# Antibody Fv variants against a DUF6471 domain-containing protein

The antibody Fv covered a largely helical surface on a DUF6471 domain-containing protein from Pseudomonadota. Lysines, arginines and acidic residues lay there among leucines, tyrosines and a short glycine-containing loop. All structures and binding effects described here were computed rather than measured, and remain predictions however reasonable they seem.

Target sequence: MRNNANFISNLATHVYSDDWSEKAANKLKAELRLSGVGYGELVTRLAQIGVEDTYKGVATKITRGRFTFAFFMQCMKALGKNEVRLD

Starting Fv: VH: QVQLQQSGPRLVRPSQTLSLTCAISGDSISKSVADYSWIRQSPSRGLEWLGRTFFYRRQINDYAVSVKSRITVNPDTSRNQFTLQLNSVTPEDTALYYCAREASYSDSGFGWHFLYWGQGTLVTVSS VL: QSALTQPASVSGSPGQSITISCTGTSSEVEDHALVNWYQQHPDKAPKVLLYEDSRRPSGVSSRFSGSKSGNTASLTISGLQAEDQADYHCSSLGRKFQWVFGGGTKLTVL

Backbone model:
Amino acid sequence: MRNNANFISNLATHVYSDDWSEKAANKLKAELRLSGVGYGELVTRLAQIGVEDTYKGVATKITRGRFTFAFFMQCMKALGKNEVRLD
Amino acid sequence: QVQLQQSGPRLVRPSQTLSLTCAISGDSISKSVADYSWIRQSPSRGLEWLGRTFFYRRQINDYAVSVKSRITVNPDTSRNQFTLQLNSVTPEDTALYYCAREASYSDSGFGWHFLYWGQGTLVTVSS
Amino acid sequence: QSALTQPASVSGSPGQSITISCTGTSSEVEDHALVNWYQQHPDKAPKVLLYEDSRRPSGVSSRFSGSKSGNTASLTISGLQAEDQADYHCSSLGRKFQWVFGGGTKLTVL
């Protein structure tokens, strides 16, 4: 377990969501890889559509898989995608 | 616990194909969301990532630009293993070859890094 | 030449602290890209020490710490021990999700 006290207080919600969090992280990671868009380029593209973030900010959100659906939609827009399959 | 066991010949002649196998236990390559990669190490180039395979709706492979024209990485889901094929080898391909897998959410250090490594296979390319 | 530059060697005495640097170029490794560190003893596979610049996986001693300033990541080993004598590699994810490794640093404990 992580040794952050705030992390311990959230344990129940994180334990049951980590499989889905991993699936979400890997879906967005895969879409970036298929598009050839790394985190730095993603930051640049997000800025071009009015969304401010940093390299560490996007990398952390994507790795943890707990990003908002709005963030996911912003990333899809930045990749030029109008649809994504959930499978 | 995930373990990676490598096999394959240690001597390959120039112009032939280098072929190595990585057998996986403690994980399923067909169900894993983590990448499986081949990495090699030589005195002149250090560690060098060669390529990966991962599943996203289908098998997908990414290869390093330096070897992209010569490399194939193939999963074998029925045997729970994956292979490296590197065509048209030269003495510059002499190296210690590793298979490796990234950490996943269930590991104590999740994030994008190589947590699991095979034992290494020294492949010599010479006549 | 690697897109991540490390000194070829460093040395220290038992009990001292040493630092190993890893500097990226903006052409292959982006500014602020996260850096991982691996330790490799002779005849062994690399073992991750740090990821995301400074995070330690379970089982890695707190004597290993990481930091980053600009394009230079640093691995610091405090309380140097004989068993720390090994090769150390930095690694980062490049612009197109291709892994890049530094050239490696040989640490000698004298």

Binder residues are marked HC (heavy chain) or LC (light chain), and unmarked residues belong to the target. Numbering runs sequentially along each chain. Each variant was made from and compared with the current lead, initially the starting Fv.

## 1. HC Y56E and LC A33W

Together, HC Y56E and LC A33W were predicted to diminish binding severely. HC Y56 had hydrogen-bonded to K27 and E31 and rested against A30 and L34, while LC A33 met Y55. The variant could not be placed reliably on the target. Glutamate may have been repelled by E31, or tryptophan may have crowded Y55, but the effects were not separated.

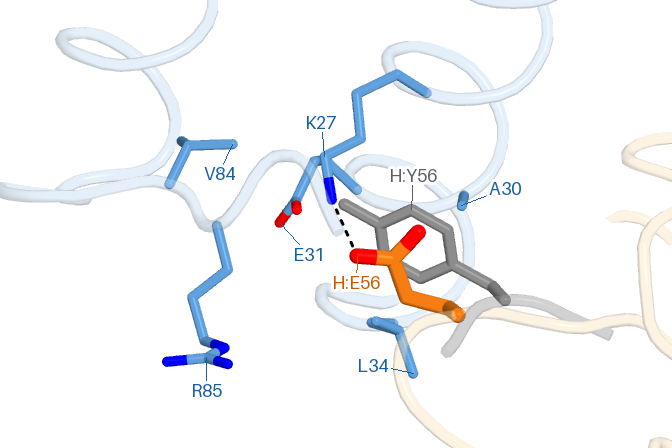
HC Y56E is shown with the old side chain in gray, the new one in orange and target residues, including K27, A30, E31 and L34, in blue. Throughout, dashed lines are the polar contacts of just the one model drawn; the text counts only contacts that most of the models share.

## 2. HC V33T and HC R57Q

The replacements HC V33T and HC R57Q left predicted binding about the same. Threonine hydrogen-bonded to E22 and N26, which valine had simply touched. Glutamine gave up a salt bridge to D87, but removed a positive charge near R85 and bonded to that residue's backbone. Gains and losses may have balanced, and the starting Fv was retained.

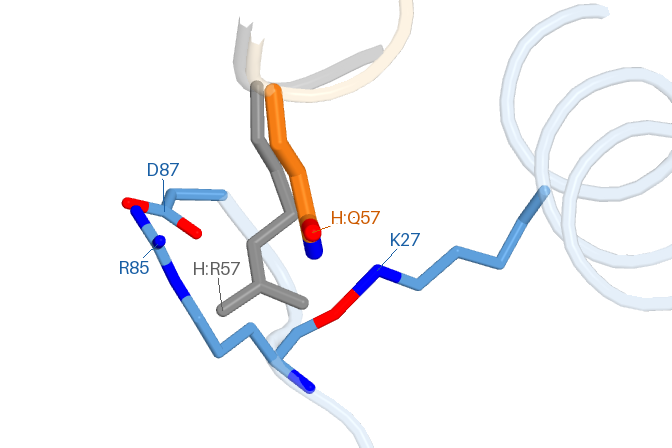
HC R57Q is shown beside target K27, R85 and D87.

## 3. HC V33F and HC Y105I

The variant carrying HC V33F and HC Y105I came out ahead in the prediction and became the current lead. HC F33 lost valine's contact with E22 but stayed against N26, adding a backbone hydrogen bond there. HC I105 kept S21 and E22 and reached R64, while giving up tyrosine's D18 contact and backbone bond to E22. Either residue may have fitted the helical surface better.

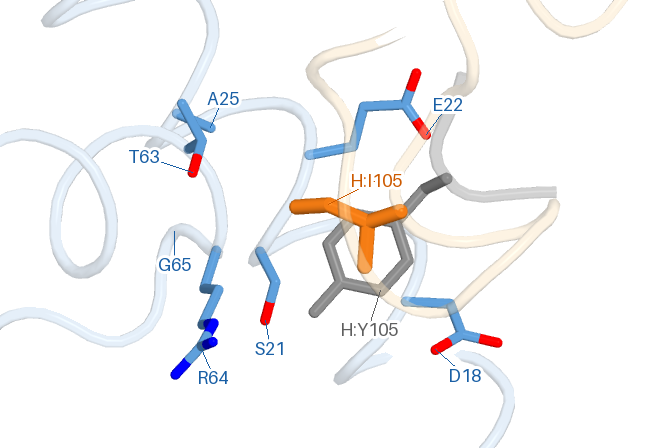
HC Y105I is shown among target residues including D18, S21, E22 and R64.

## 4. HC R57M

On its own, HC R57M was predicted to be damaging. In the current lead, arginine lay against R85, close to the positive charges of both R85 and K27. Methionine preserved the contact without the charge, yet fared worse, which suggests that this charged neighborhood preferred a polar side chain.

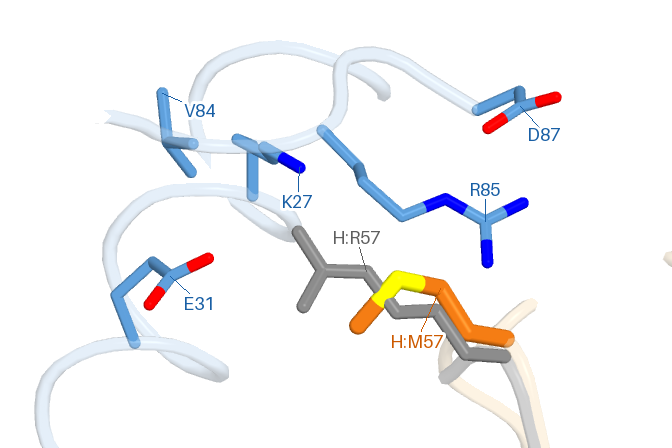
HC R57M is shown with nearby target residues, including K27, R85 and D87.

## 5. HC F33V and HC G109D

With HC F33V and HC G109D, the Fv was expected to be a much weaker binder. Valine still met N26, although the backbone hydrogen bond shifted to R33. HC G109 had grazed R64, whereas aspartate found no lasting partner. Elsewhere, HC I105 lost R64 and HC W112 gained R33. Replacing the flexible glycine may have distorted CDR-H3, though losing the phenyl ring could also have contributed.

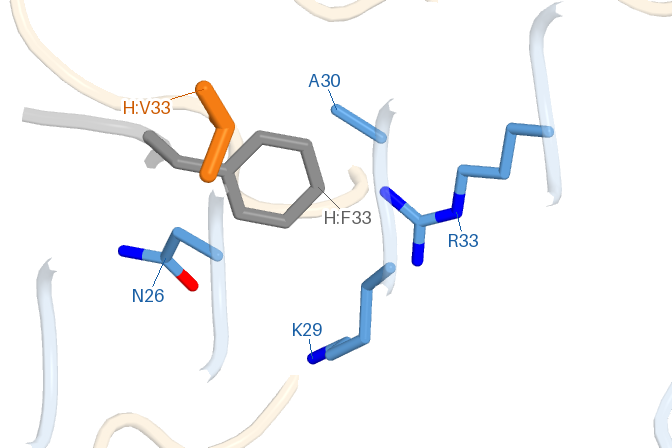
HC F33V is shown next to target N26, K29, A30 and R33.

## 6. HC I105D and HC F110L

The pair HC I105D and HC F110L came out behind in the prediction. Aspartate held none of isoleucine's contacts with S21, E22 and R64, perhaps because E22 repelled it. Leucine only brushed T63, whereas phenylalanine had leaned on R64, and LC F97 also lost V37. CDR-H3 thus appeared to loosen at both replaced positions.

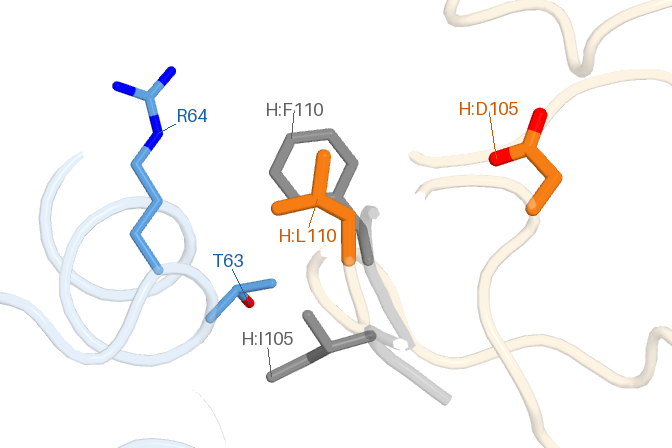
HC I105D and HC F110L are shown near target T63 and R64, with the earlier binder superimposed on the new pose.

## 7. HC Q59W

The single replacement HC Q59W was predicted to boost binding greatly and was carried forward. Neither glutamine nor tryptophan made persistent contact with the target, so the contacts did not explain the gain. The large ring might have steadied CDR-H2, which carried the interface residues HC Y56 and HC I60.

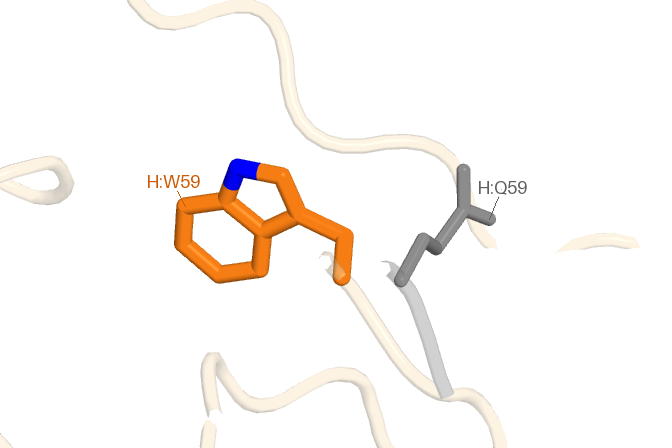
HC Q59W is shown with no target residue near enough to be drawn.

## 8. HC F55Y

HC F55Y was predicted to be tolerated, with no clear gain, and was not kept. Both residues formed a backbone hydrogen bond with N26. The added hydroxyl found no target partner, consistent with the unchanged outcome.

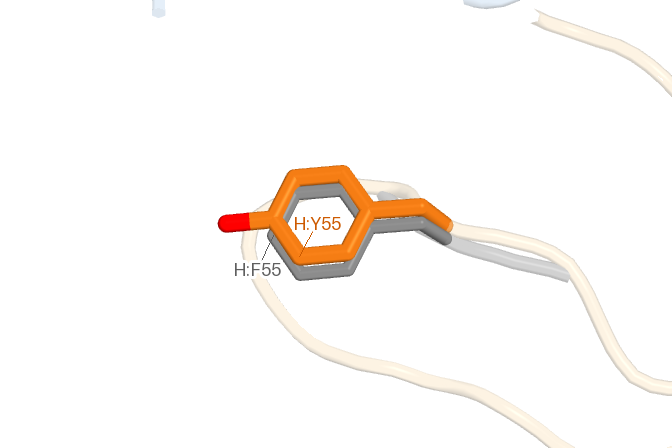
HC F55Y is shown without target residues, none lying close enough to include.

## 9. HC S106W and LC E30V

Combining HC S106W with LC E30V was predicted to be highly damaging. Serine had made glancing contact with E22, and LC E30 had sat against G40, hydrogen-bonded to its backbone. No dependable bound arrangement emerged for the variant. A valine side chain cannot form that bond, and tryptophan may have been too bulky for its place in CDR-H3, but the cause remained uncertain.

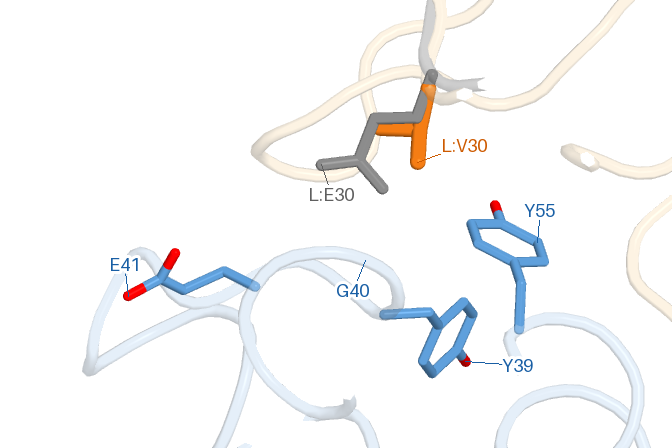
LC E30V is shown near target Y39, G40, E41 and Y55, with the variant superimposed on the earlier design's pose.

## 10. HC W112E and LC K96R

The Fv bearing HC W112E and LC K96R was expected to be a stronger binder and became the current lead. Tryptophan had lain against Y39, A59 and T63. Glutamate kept Y39 and T63, adding a salt bridge to K29 and a hydrogen bond to Y39. LC R96 lost lysine's bond to the G36 backbone and made no stable contact, while LC L93 parted from Y39. The new charge pairing was the likelier source of the gain, although it was not tested alone.

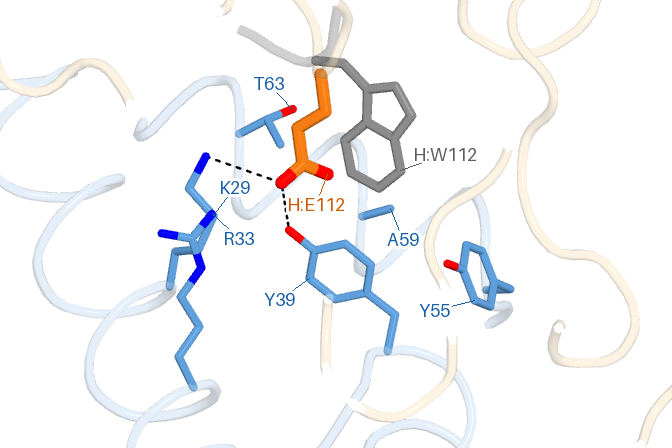
HC W112E is shown among target residues including K29, Y39, A59 and T63.

## 11. HC R52G and LC E30N

Introducing HC R52G and LC E30N was predicted to diminish binding. Arginine had rested against R33 despite their like charges, and glycine left that contact vacant. Asparagine retained Y55 but lost glutamate's hydrogen bonds to the backbone of G40 and E41. Any relief from repulsion was apparently outweighed by lost contacts or a more flexible CDR-H2.

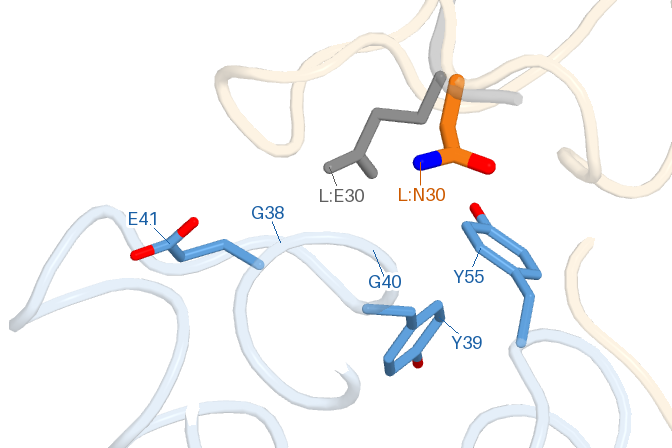
LC E30N is shown beside target G38, Y39, G40, E41 and Y55.

## 12. HC F33P and HC F54S

In the prediction, HC F33P with HC F54S came out behind the current lead. Proline touched E22 and N26 but lacked phenylalanine's reach to K23. Serine hydrogen-bonded to R33 in place of a ring that had covered both A30 and R33. Nearby, HC R57 gained contact with D87 and lost its bond to the R85 backbone. The smaller residues probably buried too little of the helix.

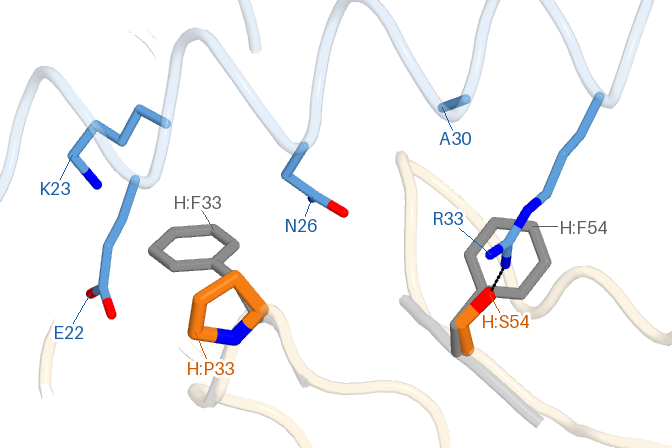
HC F33P and HC F54S are shown along target E22, K23, N26, A30 and R33.

## 13. HC F33Y and LC E30H

HC F33Y and LC E30H made little difference to predicted binding, and the current lead stood. Tyrosine met E22, K23 and N26 just as phenylalanine had, though HC F54 lost A30. Histidine remained against G40 and Y55 without glutamate's bonds to the G40 and E41 backbone. Those bonds therefore seemed dispensable here, so their loss may not explain variants 9 and 11.

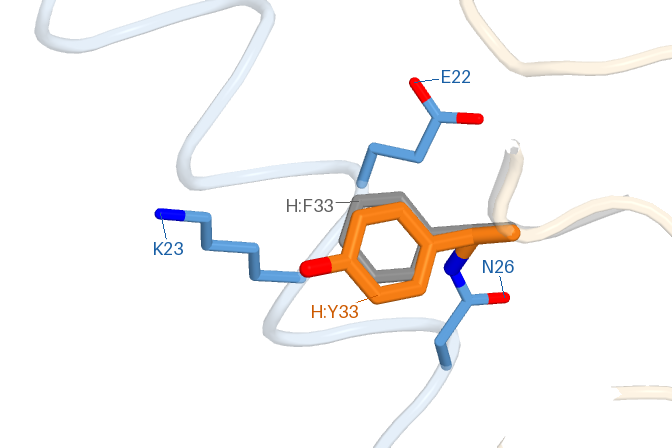
HC F33Y is shown with target E22, K23 and N26.

## 14. HC R57Q and LC F97D

The variant with HC R57Q and LC F97D was expected to be a weaker binder. Glutamine only skimmed R85 and D87, losing arginine's hydrogen bond and salt bridge. LC F97 had nestled among L32, R33, V37, G38 and Y39, whereas aspartate offered just a salt bridge to R33. That charge pair was probably a poor substitute for broad aromatic contact.

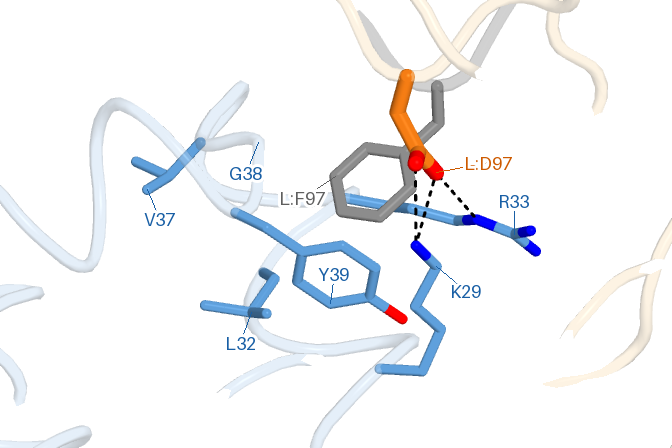
LC F97D is shown among target K29, L32, R33, V37, G38 and Y39.

## 15. HC R57Q and HC F110Q

Pairing HC R57Q with HC F110Q was predicted to be tolerated, leaving the current lead in place. HC Q57 again made only marginal contact with R85 and D87. HC Q110 preserved phenylalanine's contact with R64 and added a hydrogen bond to it. Compensation was possible, but this result and variant 2 pointed to LC F97D as the main liability in variant 14.

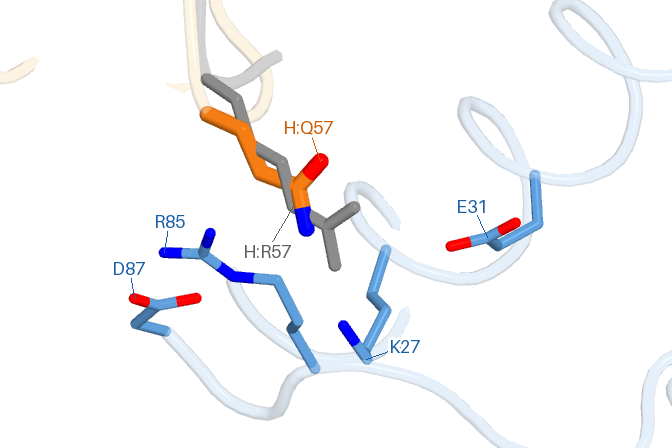
HC R57Q is shown near target K27, E31, R85 and D87.

## The final design and the target's preferences

Variant 10 was the best overall and was predicted to bind far better than the starting Fv. It carried HC V33F, HC Q59W, HC Y105I, HC W112E and LC K96R, and its interface was modelled with confidence.

Final Fv: VH: QVQLQQSGPRLVRPSQTLSLTCAISGDSISKSFADYSWIRQSPSRGLEWLGRTFFYRRWINDYAVSVKSRITVNPDTSRNQFTLQLNSVTPEDTALYYCAREASISDSGFGEHFLYWGQGTLVTVSS VL: QSALTQPASVSGSPGQSITISCTGTSSEVEDHALVNWYQQHPDKAPKVLLYEDSRRPSGVSSRFSGSKSGNTASLTISGLQAEDQADYHCSSLGRRFQWVFGGGTKLTVL

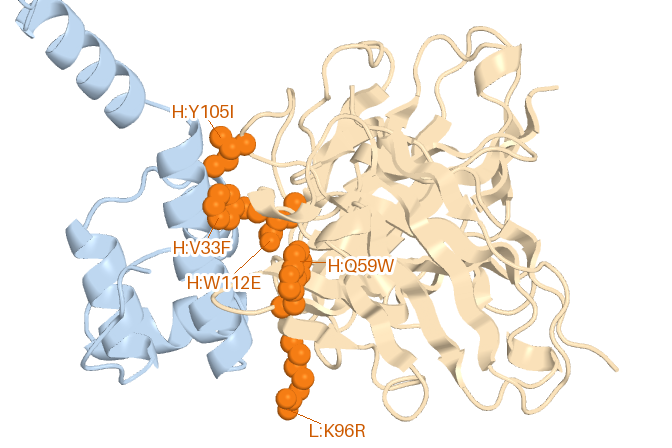
The whole final complex is shown with the target in pale blue, the binder in pale orange and side chains that differ from the start as orange spheres.

The predictions favored aromatic cover of the target from E22 to Y39: phenylalanine or tyrosine at HC 33 beside N26, HC F54 over A30 and R33, HC Y56 at K27 and E31, and LC F97 between L32 and Y39. Acidic residues complemented the basic side chains, with HC E112 meeting K29, HC D35 meeting R33 and LC E52 meeting R64, although the last two pairs were never varied. Isoleucine suited HC 105, and tryptophan at HC 59 gave the only gain traced to a single replacement, apparently indirectly.

There appeared to be room for arginine or glutamine at HC 57, phenylalanine or glutamine at HC 110, and glutamate or histidine at LC 30. Methionine at HC 57 was disfavored. The other cautions came from paired replacements and were less certain. The predictions favored keeping HC R52 and HC G109, and avoiding acidic residues at HC 56, HC 105 and LC 97, small residues at HC 33 and HC 54, and tryptophan at HC 106 and LC 33.